# Reshaping a nanobody's interface with segregation and condensation protein B

The target was segregation and condensation protein B from Bacillus licheniformis, part of a complex that helps organize the bacterial chromosome.

Target sequence: MTLDIVNWKAIVEALLYAAGDEGLTKKQLLSVLEVDEAELLDIMLDVKETYEKEDRGIELVEYADTYMLSTKKEFAVYLKKLIEAPSKGLSQAALEVLAIVSYKQPITRAEVEEIRGVKSERILQSLVAKALLCEVGRADGPGRAILYGTTETFLEQFGLKTLEELPPLPENVEEDGVQEEADLFFENFNQTFEDLK

The binding site spanned helices, strands and loops, and the binder was a 121-residue nanobody.

Starting sequence: QVQLVESGGGLVQAGGSLRLSCAASGFTYSTAFMAWYRQAPGKEREWVAAINLALGGTRYADSVKGRFTISRDNAKNTVYLQMNSLKPEDTAVYYCNVVRALRGGRIEEYWGQGTQVTVSA

In silico complex, binder last:
């Protein structure tokens, strides 16, 4: 049977909606849909074209090997009217990573994971795809690790003129405790924005 | 237009100190990162240190930790690299690099022309 019989676009939309801001990798989609790579490419191009239509408010975004749904830039004026909840549309895990990066930037994924105690690669990829973070350099060492930082989009979404408007961390904080450090960054971030849920 | 001008290089004996400056103009500091790189003859350019110009967060390559300090003076739009306890292995052309993290995740990257640091044995 041809791809036209199976409603691949609806299936992919449901999967990406369920995956949220972590998205789904190419490998995950191949496994779930039980298609080969050429078939997946055709399906995803069709999905992308569907969202390029003017009557859709979201778009398909690809970063590295991960696909996700994001809002279109041209609707930012309407989305800003929701600014009372600047964290809206971000998972708790994404907010935690974002808080860590906002205070510790420039920072590597390994350092984020050390603070959090859990793997964070897909969350970092999602935040980059949302343009809240970006790659700002490469550190020395094995693999020449990516350094992450926040963007002007981050400042705009959280209503900040500069990063100096973030509440300061307590001066006497030790950085030895991974979980305690992550909780501290998150608490300071929450104190500024109150709407983290 | 963004302009980066390095200064402060020169010849110094091992164990000595130098202070490099990178004067920057033509951008805002709200989402800018600055780094020093160096390149010795016949070697690839390597990262030395970085600073978030807005927050002052710093990072160092292992080879320079404890000897080099990166700092900023935002009023003068200038970043400094204080280099202490210099070794002949620190001999290189030092480059100033600026990265701006813009709206939509777009990146603007700029490089200075470099300043020579020579450390004699």
């Amino acid at each position: 049977m041809t791809l036209d019989i199976v409603n691949w676009k609806a299936i992919v939309e449901a999967l990406l909606y369920a995956a949220g801001d972590e998205g789904l990798t190419k490998k995950q989609l191949l496994s779930v849909l039980e298609v080969d790579e050429a078939e997946l490419l055709d399906i995803m191009l069709d999905v992308k074209e569907t969202y390029e239509k003017e009557d859709r408010g979201i778009e398909l975004v690809e970063y590295a090997d991960t696909y996700m749904l994001s809002t279109k830039k041209e609707f930012a004026v309407y989305l800003k009217k929701l600014i009372e909840a600047p964290s809206k549309g971000l998972s708790q895990a994404a907010l935690e990573v974002l808080a860590i990066v906002s205070y510790k930037q420039p920072i590597t994924r390994a350092e984020v994971e050390e603070i959090r105690g859990v793997k964070s690669e897909r969350i970092l990829q999602s935040l980059v795809a949302k343009a809240l973070l970006c790659e700002v350099g490469r550190a020395d060492g094995p693999g020449r690790a990516i350094l992450y930082g926040t963007t002007e989009t981050f400042l705009e979404q959280f209503g900040l003129k500069t990063l100096e408007e973030l509440p300061p961390l307590p001066e006497n904080v030790e950085e030895d405790g991974v979980q305690e450090e992550a909780d501290l960054f998150f608490e300071n971030f929450n104190q500024t924005f109150e709407d983290l849920k | 237009q963004v302009q980066l001008v390095e200064s402060g290089g020169g010849l110094v004996q091992a164990g000595g100190s130098l202070r490099l400056s990178c004067a920057a103009s033509g951008f805002t500091y709200s989402t800018a990162f600055m780094a020093w790189y160096r390149q010795a003859p016949g070697k690839e350019r390597e990262w030395v240190a970085a600073i978030n110009l807005a927050l002052g967060g710093t990072r160092y390559a292992d080879s320079v930790k404890g000897r080099f300090t990166i700092s900023r003076d935002n009023a003068k739009n200038t970043v400094y690299l204080q280099m202490n306890s210099l070794k002949p292995e620190d001999t290189a052309v030092y480059y100033c690099n600026v990265v701006r993290a813009l709206r939509g995740g777009r990146i603007e990257e700029y490089w200075g022309q470099g300043t020579q640091v020579t450390v004699s044995a």

Residues are numbered sequentially along each chain, without an antibody numbering scheme. The binder's CDR3 loop lay against target C134, V136 and the stretch from T151 to E156, which included acidic E152. CDR2 met target P106, E111 and L163, while CDR1 reached both regions and the framework rested on target A139 and D140.

All structures and outcomes here were computed, and none was measured in a laboratory. Each candidate was made from the best design so far and compared with it.

## CDR3 against target C134 and the acidic stretch

The first candidate, A101->Q, was predicted to impair binding severely. Binder A101 had nestled against target T151, its backbone hydrogen-bonded to that of target E152. With glutamine, the nanobody could not be placed reliably. Backbones that pair this closely may leave little room for a longer side chain.

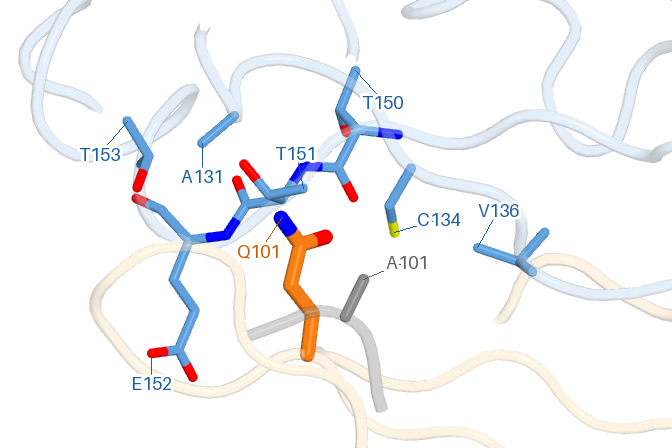
The A101->Q variant laid onto the earlier pose, with the old side chain gray, the new one orange, and target residues including T151 and E152 blue. Dashes in these pictures mark polar contacts in a single prediction; the text goes by what most predictions agree on, which may be fewer bonds.

R103->Q left predicted binding about the same. The binder's arginine had formed a salt bridge with target E156. Glutamine instead hydrogen-bonded to target T153 and E156, and both it and binder L102 leaned on target E152. These contacts plausibly made up for the lost charge pair, but with no clear gain, arginine stayed.

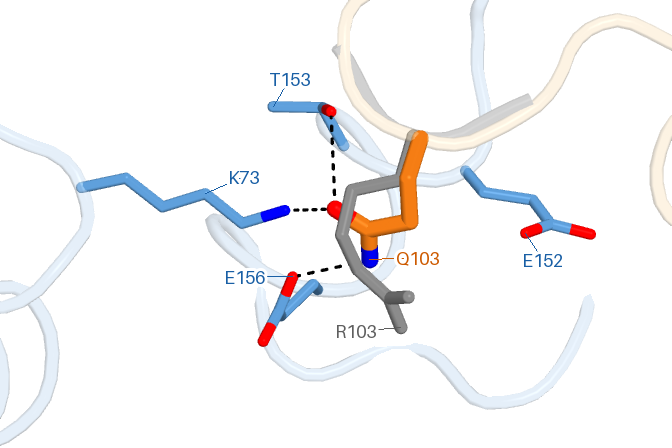
R103->Q beside target E152, T153 and E156.

The mutation I107->T was predicted to improve binding and was carried forward. Both side chains rested on target C134, while elsewhere binder R59 gained a hydrogen bond to the backbone of target P106. Threonine keeps isoleucine's branching but is smaller and more polar, which may have suited this spot, although the unchanged local contact did not explain the gain.

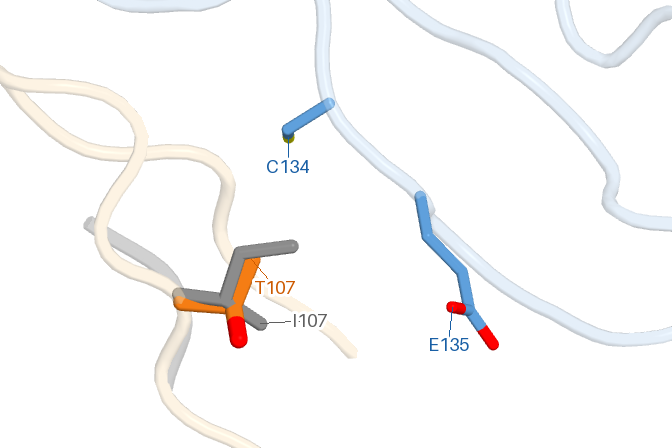
I107->T near target C134 and E135, with the old binder laid onto the new pose.

Combining L102->Q with T107->H was predicted to impair binding greatly. Binder L102 had only grazed target T151, E152 and T153, and binder T107 had sat against target C134. No dependable arrangement of the complex emerged afterward. Either the polar amide or the bulkier ring could have been responsible, and neither mutation was kept.

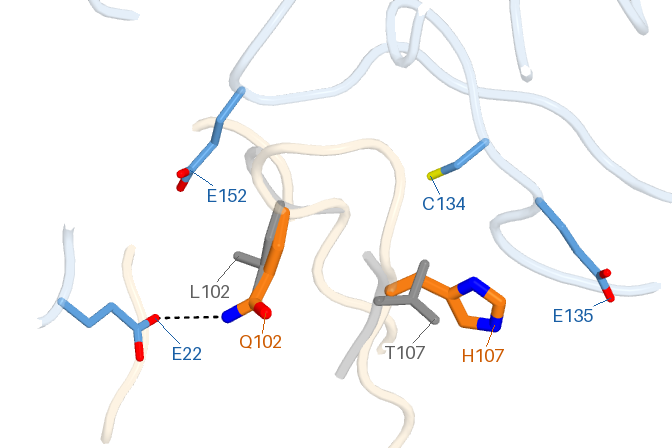
L102->Q and T107->H with target E22, C134, E135 and E152.

## CDR2 around target P106

For the candidate pairing G57->Y with R59->W, binding was predicted to be heavily impaired. Binder G57 had scarcely reached target Q105 and P106, whereas tyrosine lay against target Y103 and K104 and hydrogen-bonded to the former's backbone. Tryptophan contacted target P106 and L147 but lacked arginine's salt bridge to target E111 and its hydrogen bond to the P106 backbone. Those losses may have outweighed the added packing, though the two mutations' effects could not be separated.

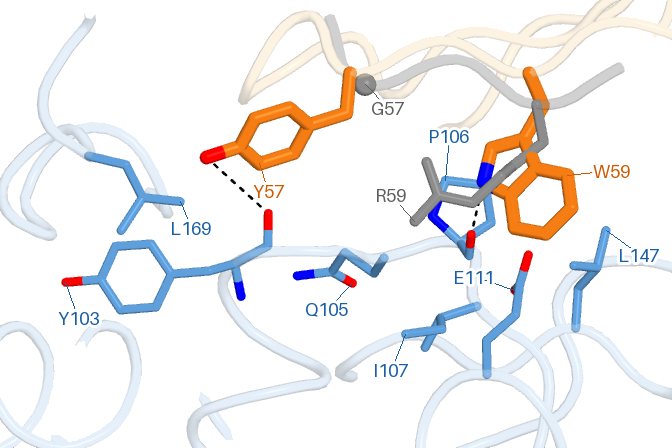
G57->Y and R59->W among target Y103, P106, E111 and L147.

## The tip of CDR3

G105->L was predicted to impair binding sharply. The binder's glycine had brushed target A131, C134 and T151, while leucine pressed against target A129 and A131. The contacts alone did not account for the loss. Glycine allows backbone shapes that strain other residues, and the loop may have needed one.

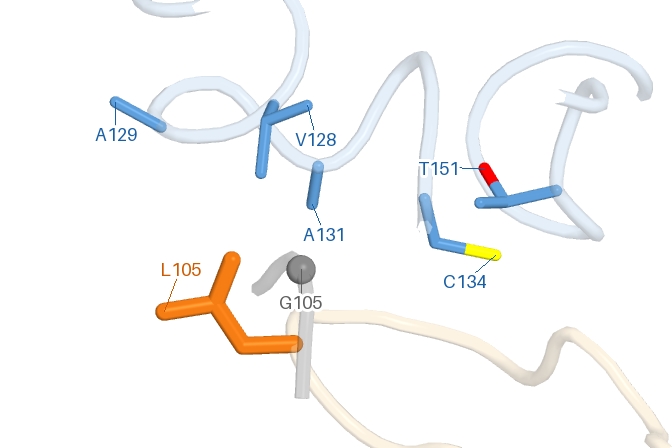
G105->L near target A129, A131, C134 and T151.

Removing a side chain with R103->G was predicted to impair binding by a wide margin. In the best design so far, binder R103 formed salt bridges with target D21 and E156; with glycine, the binder's placement became uncertain. Since glutamine had been tolerated earlier, the position seemed to need polar reach or a less flexible backbone more than a positive charge.

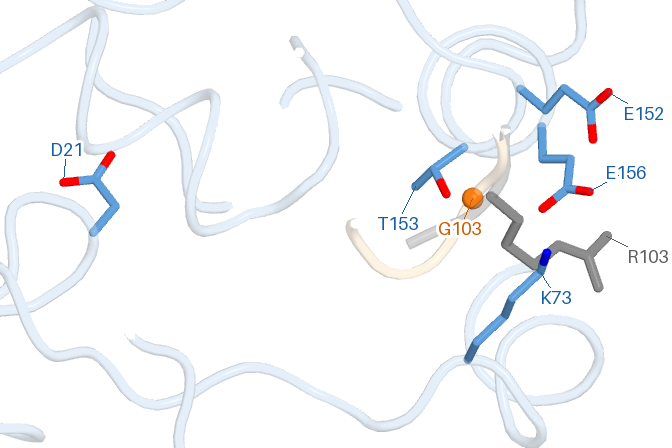
R103->G with target D21, E152 and E156.

Next door, G104->S was predicted to impair binding markedly. The binder's backbone hydrogen bond to target T153 survived, and binder R59 even gained contact with target L147, so the contacts offered no explanation. Here too, the turn may have depended on glycine's freedom. The design carrying only I107->T remained the best so far.

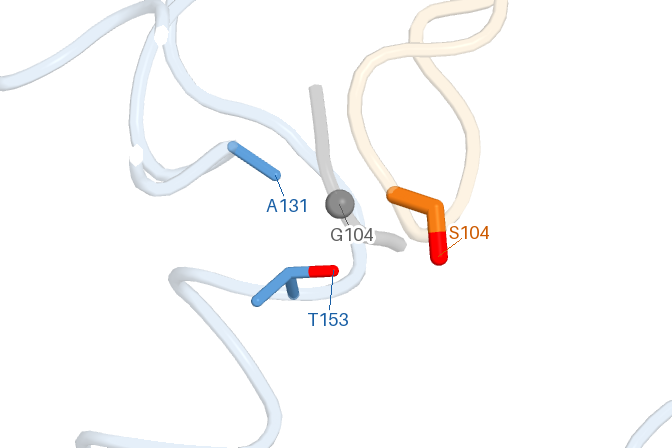
G104->S beside target A131 and T153.

## CDR2 along the target's backbone

With G57->N, binding was predicted to improve. Where the binder's glycine had made only glancing contact, asparagine hydrogen-bonded to the backbone of target Y103 and Q105. Binder L55 also gained contact with target Q105. Binder R59 took over packing against target L147 from binder W47, while losing its hydrogen bond to target P106. A compact amide can both donate and accept hydrogen bonds, which probably suited this exposed backbone. The mutation was retained alongside I107->T.

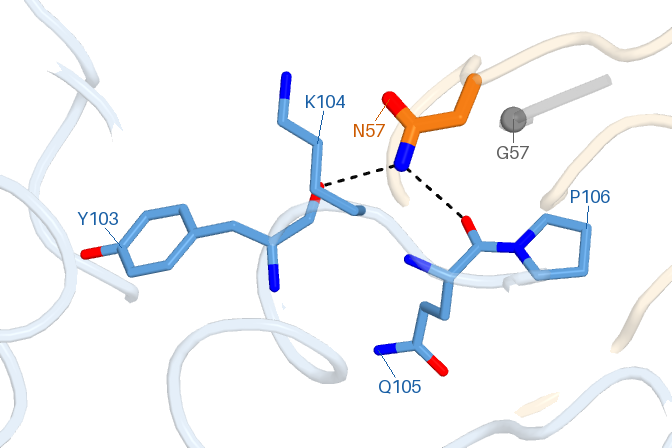
G57->N alongside target Y103, K104, Q105 and P106.

## The flank of CDR3

R106->Y made no appreciable difference to predicted binding and was not adopted. Neither arginine nor tyrosine at this binder position held a lasting contact with the target, which likely explained why so large a chemical change mattered so little.

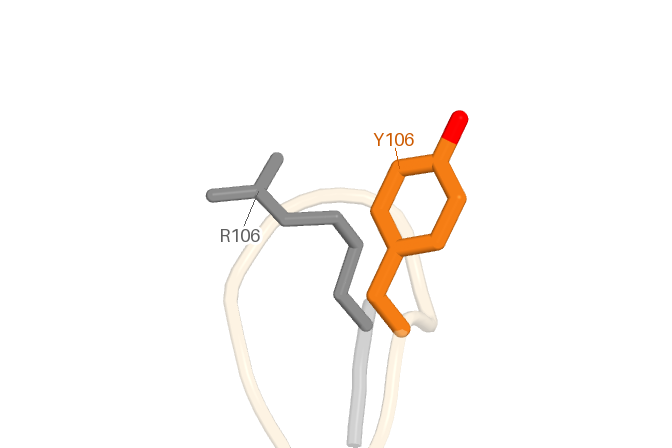
R106->Y with the old binder laid onto the new pose and no target residue close enough to draw.

## CDR2 and CDR3 near target Q105, T151 and L163

The candidate N52->H was predicted to bind about as well as the best design so far. Like the binder's asparagine, histidine touched target Q105, and it also reached target L163, which binder A54 ceased to contact. Binder R59 regained its hydrogen bond to the target P106 backbone. The exchanges appeared to balance, and asparagine stayed.

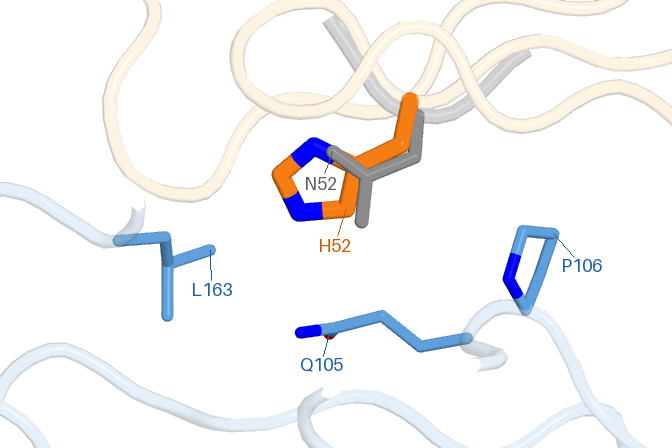
N52->H next to target Q105, P106 and L163.

Predicted binding was also essentially unchanged by N52->G. Glycine gave up the contact with target Q105 and only skimmed target P106. Binder L55 traded target Q105 for E164, binder N57 met target K104, and binder Y37 hydrogen-bonded to the target R138 backbone, while binder A61 lost target D140. Tolerance of both a ring and no side chain suggested that binder N52 was not essential, though it remained in place.

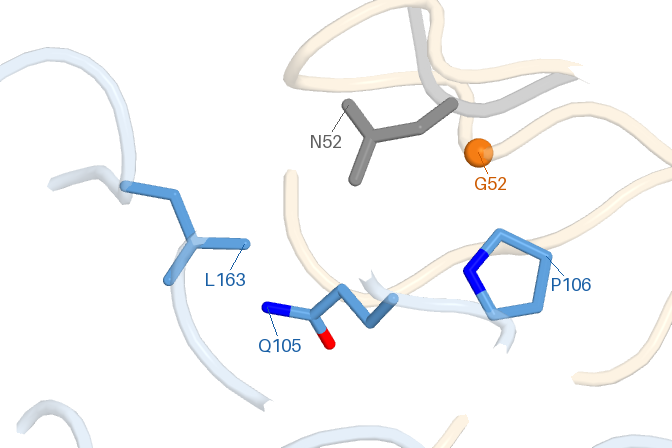
N52->G with target Q105, P106 and L163.

In CDR3, A101->M was predicted to impair binding strongly. Methionine reached target C134 and V136, but alanine's contact with target T151 and backbone pairing with target E152 disappeared. Binder N52 also lost target Q105, and a new salt bridge from binder R103 to target E152 did not compensate. Together with the glutamine result, this suggested that position 101 had to stay small for the backbones to meet.

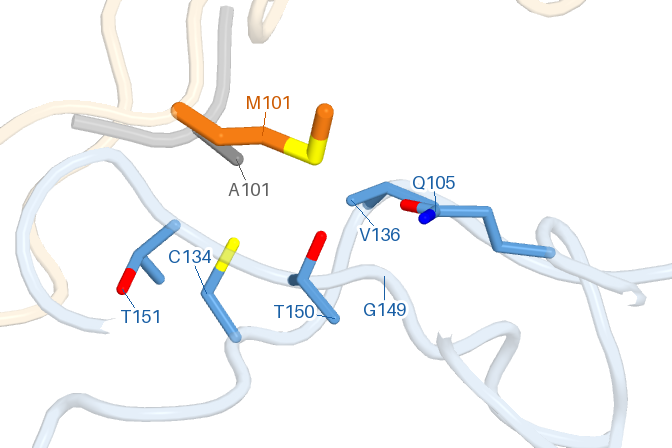
A101->M among target C134, V136 and T151.

In CDR2, L55->F was predicted to impair binding. The binder's leucine had contacted target Q105 and L163; phenylalanine kept L163 but exchanged Q105 for target Y103 and L166. The hydrogen bond to the target Q105 backbone passed from binder N57 to binder N52. The rigid ring may have nudged the loop out of a better fit, and leucine was kept.

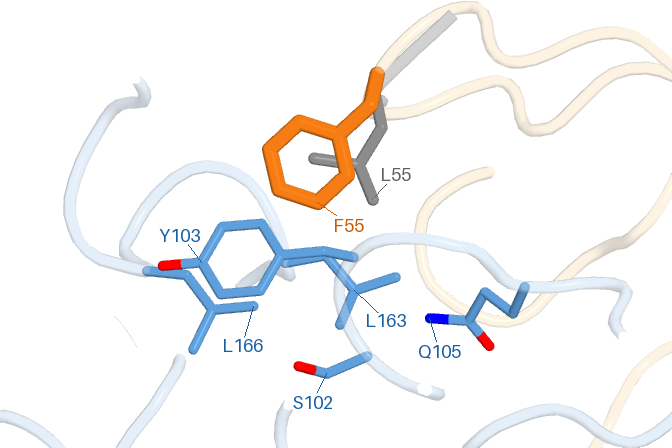
L55->F near target Y103, Q105, L163 and L166.

## CDR1 beside target E152

Together, T28->D and S30->R were predicted to improve binding, and both were kept. Binder T28 had made no persistent contact, and binder S30 had lightly touched target L155, K161 and L163. The new arginine formed a salt bridge with target E152, while the aspartate placed a like charge near that same glutamate. Elsewhere, the backbone of binder R45 hydrogen-bonded to target R144, and binder L102 and R103 gained packing against target E152 and D21, respectively. The salt bridge was a plausible source of the gain, but neither mutation was tried alone.

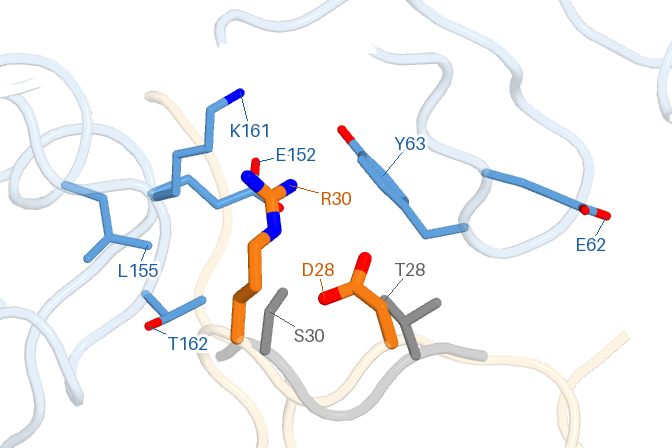
T28->D and S30->R near target E152, L155 and K161, with the old binder laid onto the new pose.

## The interface as a whole

The best design overall carried T28->D, S30->R, G57->N and I107->T. It was predicted to bind far better than the starting nanobody, with a confidently modelled interface.

Final sequence: QVQLVESGGGLVQAGGSLRLSCAASGFDYRTAFMAWYRQAPGKEREWVAAINLALGNTRYADSVKGRFTISRDNAKNTVYLQMNSLKPEDTAVYYCNVVRALRGGRTEEYWGQGTQVTVSA

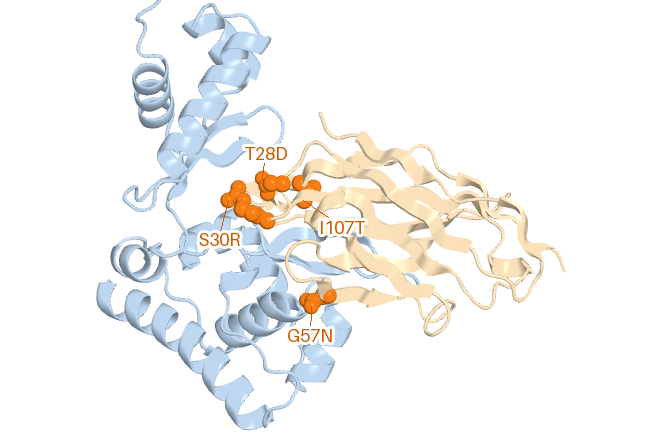
The final complex, with the target pale blue, the binder pale orange and the side chains that differ from the start as orange spheres.

The predictions favored a CDR3 that lay close along the backbone of target E152 and T153. In the binder, that meant a small alanine at 101, glycines at 104 and 105, and a long polar residue, arginine or glutamine, at 103. Threonine was preferred to isoleucine at binder position 107, against target C134.

In CDR2, they favored asparagine at 57 to bond with the target's backbone, and leucine over phenylalanine at 55. Binder arginines at 59 and 30 paired with target E111 and E152, although each was examined only within a double mutation. Binder T31, F33, W47 and V99 supplied packing that was never varied, while positions 52 and 106 tolerated the substitutions tried.

The changes to avoid, according to the predictions, were enlarging binder residue 101, replacing the CDR3 glycines and stripping the side chain from 103. Extra hydrophobic bulk brought no predicted gain where it was tried, and every improvement came with polar or charged side chains.